# Mutations in a minibinder against a Stenotrophomonas DUF4265 protein

A tryptophan paired backbone to backbone with the binder was the most distinctive residue of the site on the target, a DUF4265 domain-containing protein from Stenotrophomonas. No binding was measured, and every structure and effect described here is a prediction.

Target sequence: MNKAEYVKVAFKLPRGDDGYPPVDWENLWAIPLSDGSYLVDSVPFYVKLISSGDVVAASHVDGQLTFQNFLAAGGHSTVRVIVYEVDRVAELRSKLSGLGCATELSNVPSFFSVDVPPDVNLSAVVNFLERFAGQGVLDYEEASIQHDNGDVLAVDVE

Starting binder, 86 residues: MLDSYMDSGSRRMLQAFKRLLFEAIKAEGKLSDEEITKLLDENPREAFRRYFGASSDDVDFEEVDGEARLDYTPAAPERRRARRQQ

A model of the two together, with the target as the first chain:
Amino acid sequence: MNKAEYVKVAFKLPRGDDGYPPVDWENLWAIPLSDGSYLVDSVPFYVKLISSGDVVAASHVDGQLTFQNFLAAGGHSTVRVIVYEVDRVAELRSKLSGLGCATELSNVPSFFSVDVPPDVNLSAVVNFLERFAGQGVLDYEEASIQHDNGDVLAVDVE
Amino acid sequence: MLDSYMDSGSRRMLQAFKRLLFEAIKAEGKLSDEEITKLLDENPREAFRRYFGASSDDVDFEEVDGEARLDYTPAAPERRRARRQQ
């Protein structure tokens, strides 16, 4: 298991005048596939529309393996969460794990990413987060929605 | 979609980051609320770099063509497994 060969694939982020995202590039860990594509194995913190489990094309640009285009969805959705009281991070991550998600901590203790596997009910995850957001405990974003059970279409208001 | 108006999710995350930065800077006790607000309005990337990036192994600073570049790299897969189990 630890013999898997991982490489970094660099994703350029938009530079907005408002300072978000607060970094210029995000590197995602990926596994090179035999056909020359790359299987993403990070749960992104800033990149949008890419989830762990996706397959992407990448090539070297100025000595850096760089994202070129999306190839295939893995079916995972990605959510990112900022919790306003750091002491509640462990509790919220535990509850998300109970719903079937994996979570990853960032360099900012109150900020973590959420992997929502294809077999997890995305609506249950979003409803859970909405309850805590309504209490002022956290804010979150749906960074990549790949669940196609009609949740996105049925509740898509924007 | 990449260069659309800041969508509602990105706007929420921006405001949440600014809130976290405000509290971190305020806890230092060196700036007034007004000074902090001005810093976050005028130079939010420098605030992030200084208060969250400079002490982190996950954030690297590079100079590319004479400009500072901030790169984020999440924990390597072996460290990420340990983090998932927490």

Binder strand 2 ran alongside that tryptophan, target W25. Helix 1 lay against target Y20, I82 and F111, helix 3 against the loop around target P22, and helix 4 near target W29, D41 and E104. Each candidate carried mutations in the binder and was compared with the parent sequence, the best design up to that point.

1. With F52D+L70Y+R80E, the binder was predicted to bind the target less tightly. Binder R80, in helix 4, had formed salt bridges with target D41 and E104, whereas glutamate only touched target Y6. Charge reversal beside these acids was a plausible cause. F52D also gave up nonpolar contact with target V108, while Y70 kept the strand contacts of leucine.

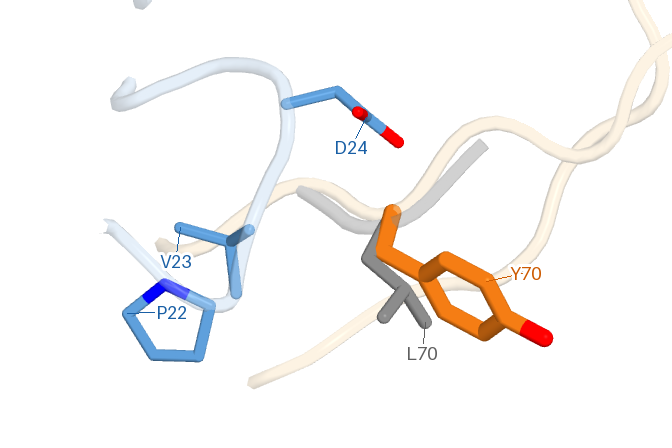
L70Y near target P22, V23 and D24, with the old side chain in gray, the new one in orange and target residues in blue. Here and below, any dashes link polar atoms that lie close in one sampled model; the text goes by what most predictions agree on, which may be fewer bonds.

2. For Y72A+R83P, the computed call was no difference. In strand 2, alanine lost the tyrosine's contacts with target V23, F45 and Y46 but kept backbone pairing with N27. In helix 4, proline lost the hydrogen bonds to target R93 and L105. The binder shifted, bringing its V59 against target F45 and its A54 backbone to target N107, which may have compensated.

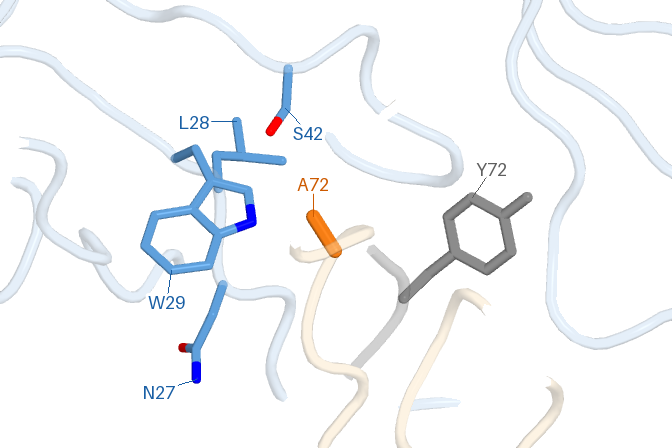
Y72A near target N27, L28 and W29, with the old binder laid onto the new pose.

3. L2S+R45P+R81L was predicted to reduce affinity relative to the parent sequence. Proline in helix 3 removed the salt bridge from binder R45 to target D24 and may have strained the helix, making it the likeliest cause. Binder position 2 had no steady contact before or after, and L81 gained one with target M1.

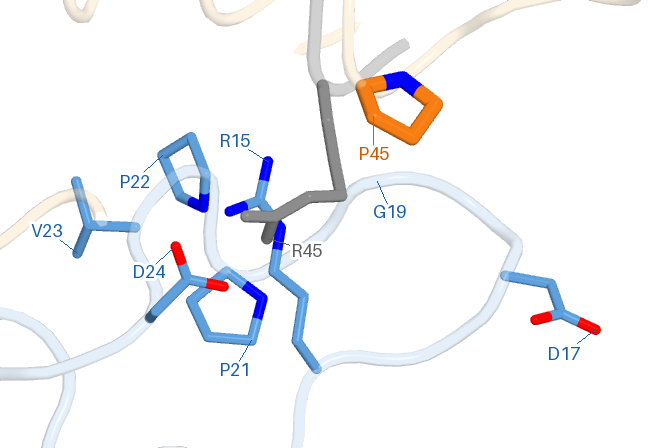
R45P near target R15, G19, P22 and D24.

4. G9E+F48I+V59L yielded a binder expected to grip the target less firmly. The new glutamate in helix 1 hydrogen-bonded to the backbone of target E142 but lay against E141, a possible charge conflict. Binder I48 still met target P22, though perhaps less snugly than a flat ring, and L59 only grazed the target. Binder M13 also lost contact with target F111.

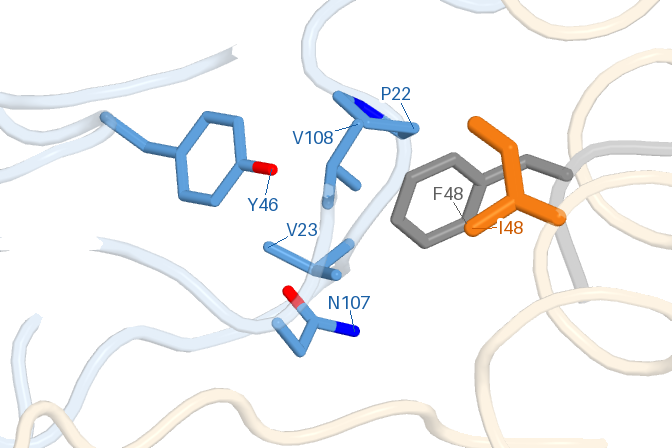
F48I near target P22, V23, Y46 and V108.

5. In the P44F+A76M variant, predicted recognition of the target improved. Phenylalanine in helix 3 kept the contact with target G19 and reached P22, while methionine in helix 4 added target Y6 to an existing contact with W29. Both larger side chains plausibly buried more nonpolar surface. This candidate became the parent sequence.

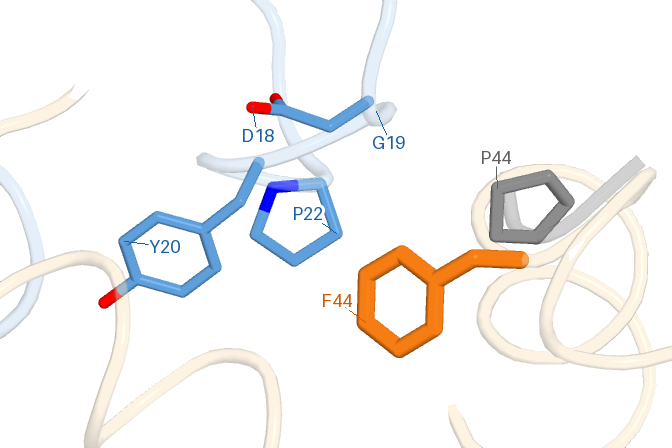
P44F near target D18, G19, Y20 and P22.

6. With V59A+R69E, the modelled hold on the target was essentially unchanged. Binder E69, in strand 2, stayed against target W25 and traded arginine's hydrogen bond to Q64 for one to W25 and a salt bridge with K12. The exchange may have been roughly even. Binder V59 had only brushed target N107, leaving little for alanine to lose.

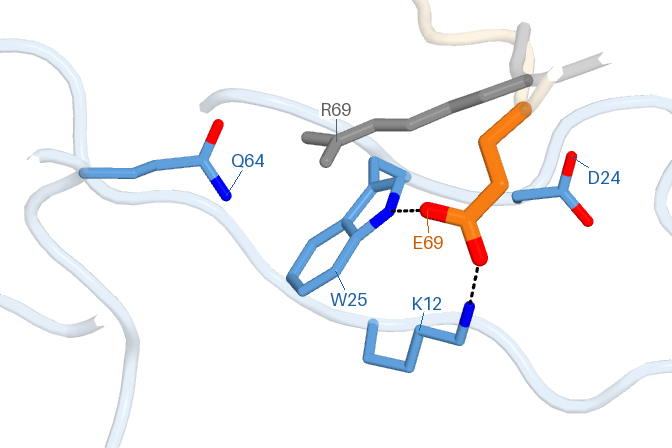
R69E near target K12, D24, W25 and Q64.

7. With M76A+R81L, the binder was predicted to bind about as tightly as the parent sequence. Alanine kept target W29 but lost Y6, and leucine dropped a salt bridge that binder R81 had formed with target D41 in this parent. Tolerance of the reversion hinted that P44F mattered more in candidate 5, although R81L confounded the comparison.

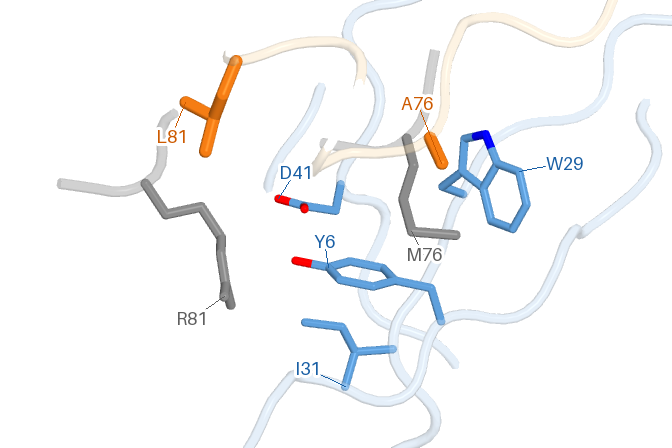
M76A+R81L near target Y6, W29 and D41.

8. The predicted call for R80K+R81M was no difference. Binder K80 lost the salt bridge with target E104 and only grazed D41, while M81 made no steady contact. The contacts did not explain this tolerance, though lysine did keep a positive charge near the target's acids.

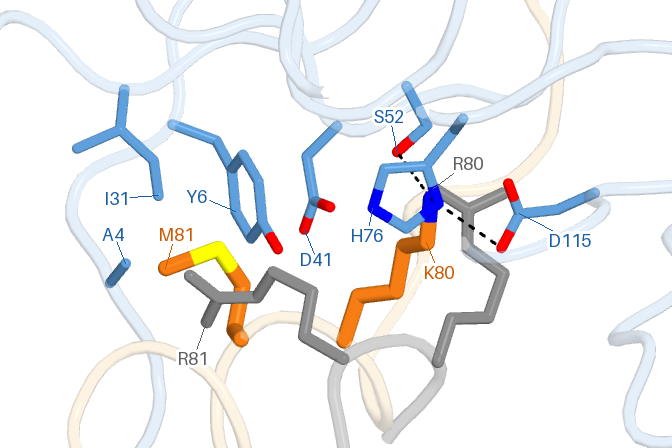
R80K+R81M near target Y6, D41 and S52.

9. R19P+F48K was predicted to reduce affinity sharply. Proline removed the contact between binder R19 and target Y84 and, lacking a backbone NH, could have disrupted helix 1. Lysine placed a charge against target G19 and P22, where phenylalanine had offered a nonpolar face, and binder F44 lost P22. Either mutation could have accounted for the large drop.

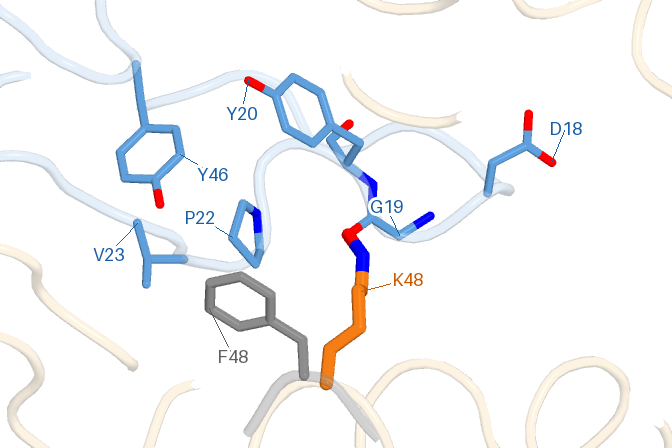
F48K near target G19, Y20, P22 and V23.

10. L70I+P77L yielded a binder predicted to grip the target more firmly. The pose shifted, and binder position 70 switched its backbone pairing from target D24 and W25 to W25 and N27. Isoleucine, a branched residue suited to strands, kept target V23 and added E26 and Y46. Binder L77 retained target Y6 and W29 but not D41, while binder F48 reached target V108 and binder V59 reached target F45. The new strand alignment may have seated the binder better, and both mutations were carried forward.

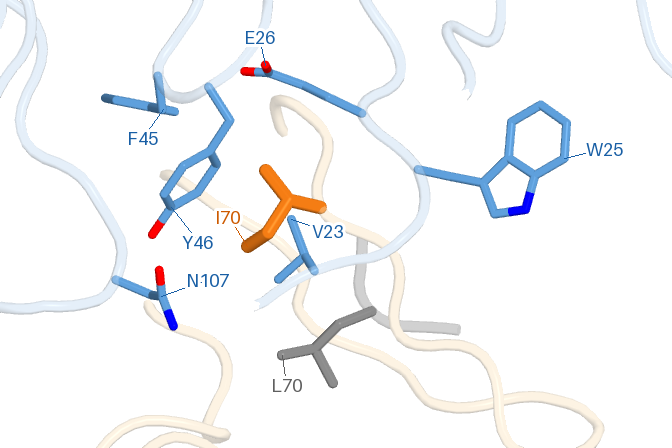
L70I near target V23, W25, E26 and Y46, with the old binder laid onto the new pose.

11. In the R69L+R80Y variant, predicted recognition was poorer than in the parent sequence. Binder L69 stayed against target W25 but could not hydrogen-bond to N27 or Q64. Binder Y80 touched target D41 without arginine's salt bridges to D41 and E104 or its hydrogen bond to S52. Together with candidates 1 and 8, this suggested a preference for positive charge at position 80.

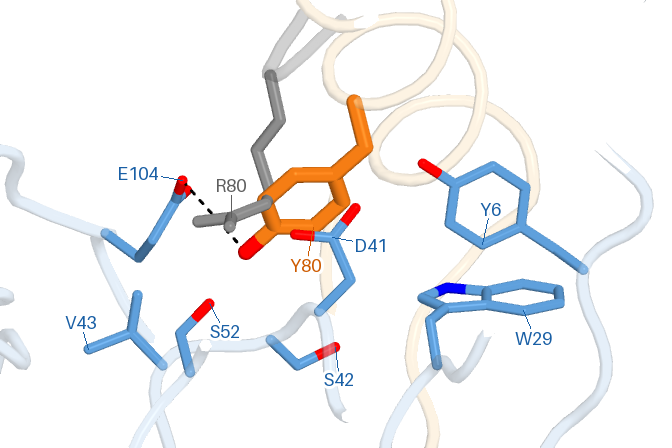
R80Y near target D41, S52 and E104.

12. With A16L+R81W+R84K, the modelled hold on the target loosened. Binder L16 reached target D139, but binder M13 lost target R80 and Y140 and binder L20 lost target Y84, suggesting that the extra bulk crowded helix 1. In helix 4, W81 exchanged target N2 and Y6 for M1 and K3. Binder K84 kept the salt bridge with target D41 but not the hydrogen bond to Y6.

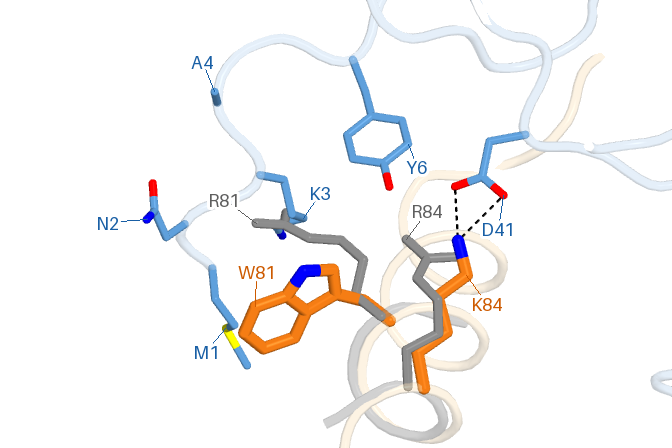
R81W+R84K near target M1, K3, Y6 and D41.

13. With V59D+I70P+L77Y, the binder was predicted to bind less tightly, and its pose shifted. Proline, which cannot donate a backbone hydrogen bond, lost the pairing with target W25 and N27 along with isoleucine's side-chain contacts. Binder D59 left target F45, S106 and N107, and Y77 left target Y6 and W29. With all three positions disengaged, no single cause could be assigned.

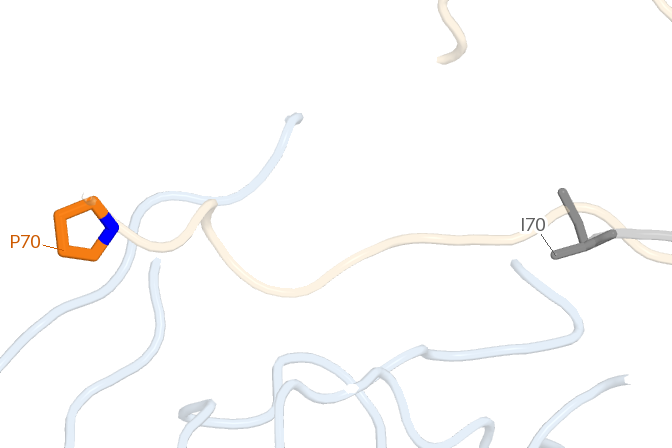
I70P with the old binder laid onto the new pose and no target residue close enough to be drawn.

14. For Y72P+P74E+R81L, the computed call was better. Binder P72 gave up target S42, V43 and F45, but lay against N27 and W29 and formed a backbone hydrogen bond with K8. In helix 4, E74 formed a salt bridge with target K3, as did the unmutated E78, and L81 lay along target M1, N2, K3 and Y6. Closer engagement of the target's N-terminus plausibly explained the gain, and all three mutations entered the parent sequence.

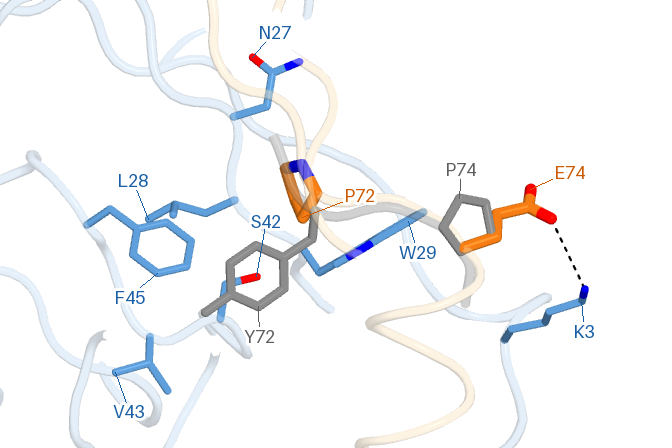
Y72P+P74E near target K3, N27, W29 and F45.

15. Y5R+L14Y+R83H was predicted to preserve affinity. Binder position 5 made no steady contact in either form, and Y14 in helix 1 met target D18 and Y20 as leucine had. Histidine lost the salt bridge from binder R83 to target E104, which suggested, in line with candidate 2, that this arginine was dispensable.

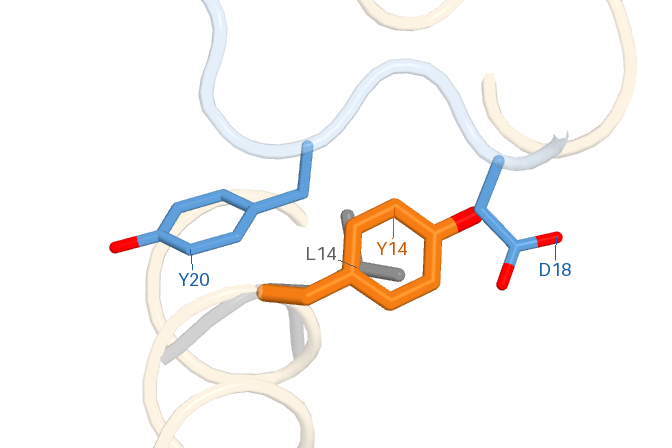
L14Y near target D18 and Y20.

16. R12K+F61Y yielded a binder expected to grip the target about as firmly as the parent sequence. Both mutations were conservative. Lysine in helix 1 kept the hydrogen bond to the backbone of target Y140, and tyrosine in strand 1 kept an aromatic ring against target V23.

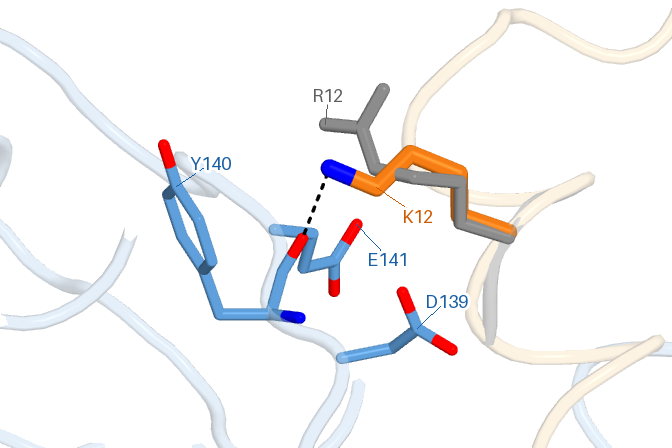
R12K near target D139, Y140 and E141.

17. In the A16S+F52Y+R69W variant, predicted recognition matched that of the parent sequence. Binder S16 stayed small and added hydrogen bonds to target Y84 and D139, while Y52 kept the contacts with target N107 and V108. Binder W69 replaced arginine's hydrogen bonds with a broad contact across target A10, W25, N27 and Q64. These gains may have been offset as binder M6 lost target D18 and Y20.

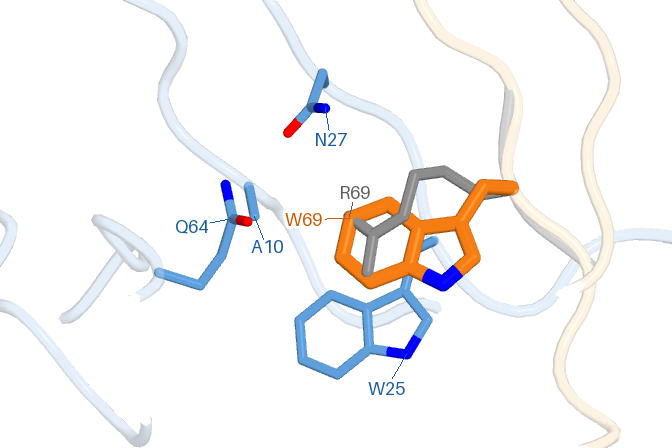
R69W near target A10, W25, N27 and Q64.

The best design was candidate 14, which differed from the start by P44F+L70I+Y72P+P74E+A76M+P77L+R81L. It was predicted to bind far better than the starting binder, and its interface was modelled with confidence.

Final sequence: MLDSYMDSGSRRMLQAFKRLLFEAIKAEGKLSDEEITKLLDENFREAFRRYFGASSDDVDFEEVDGEARIDPTEAMLERRLARRQQ

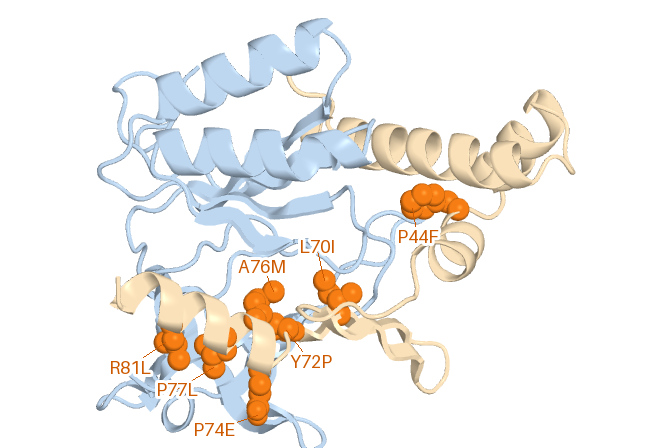
The final complex, with the target in pale blue, the binder in pale orange and side chains that differ from the start as orange spheres.

Because mutations were always combined, the preferences at individual positions remained inferences. The predictions favored a binder strand paired with target D24, W25 and N27, with a branched nonpolar side chain at binder position 70 against target V23, F45 and Y46. Binder M13, F17 and L20, never mutated, covered the nonpolar patch around target Y20, I82 and F111, with a small residue preferred at position 16. Aromatic rings at binder 44, 48 and 52 suited target P22 and V108, and binder R45 complemented target D24.

In helix 4, the predictions favored an acid at binder 74 for target K3, leucines at 77 and 81 for the target's N-terminal segment, and a positive charge at 80 for target D41 and E104. Binder positions 12, 14, 61, 69, 76 and 83 tolerated at least some change. The features to avoid, each seen in a candidate predicted to bind more weakly, were proline at binder 19, 45 or 70, a bulky residue at 16, isoleucine or lysine at 48, aspartate at 52 or 59, and loss of positive charge at 80.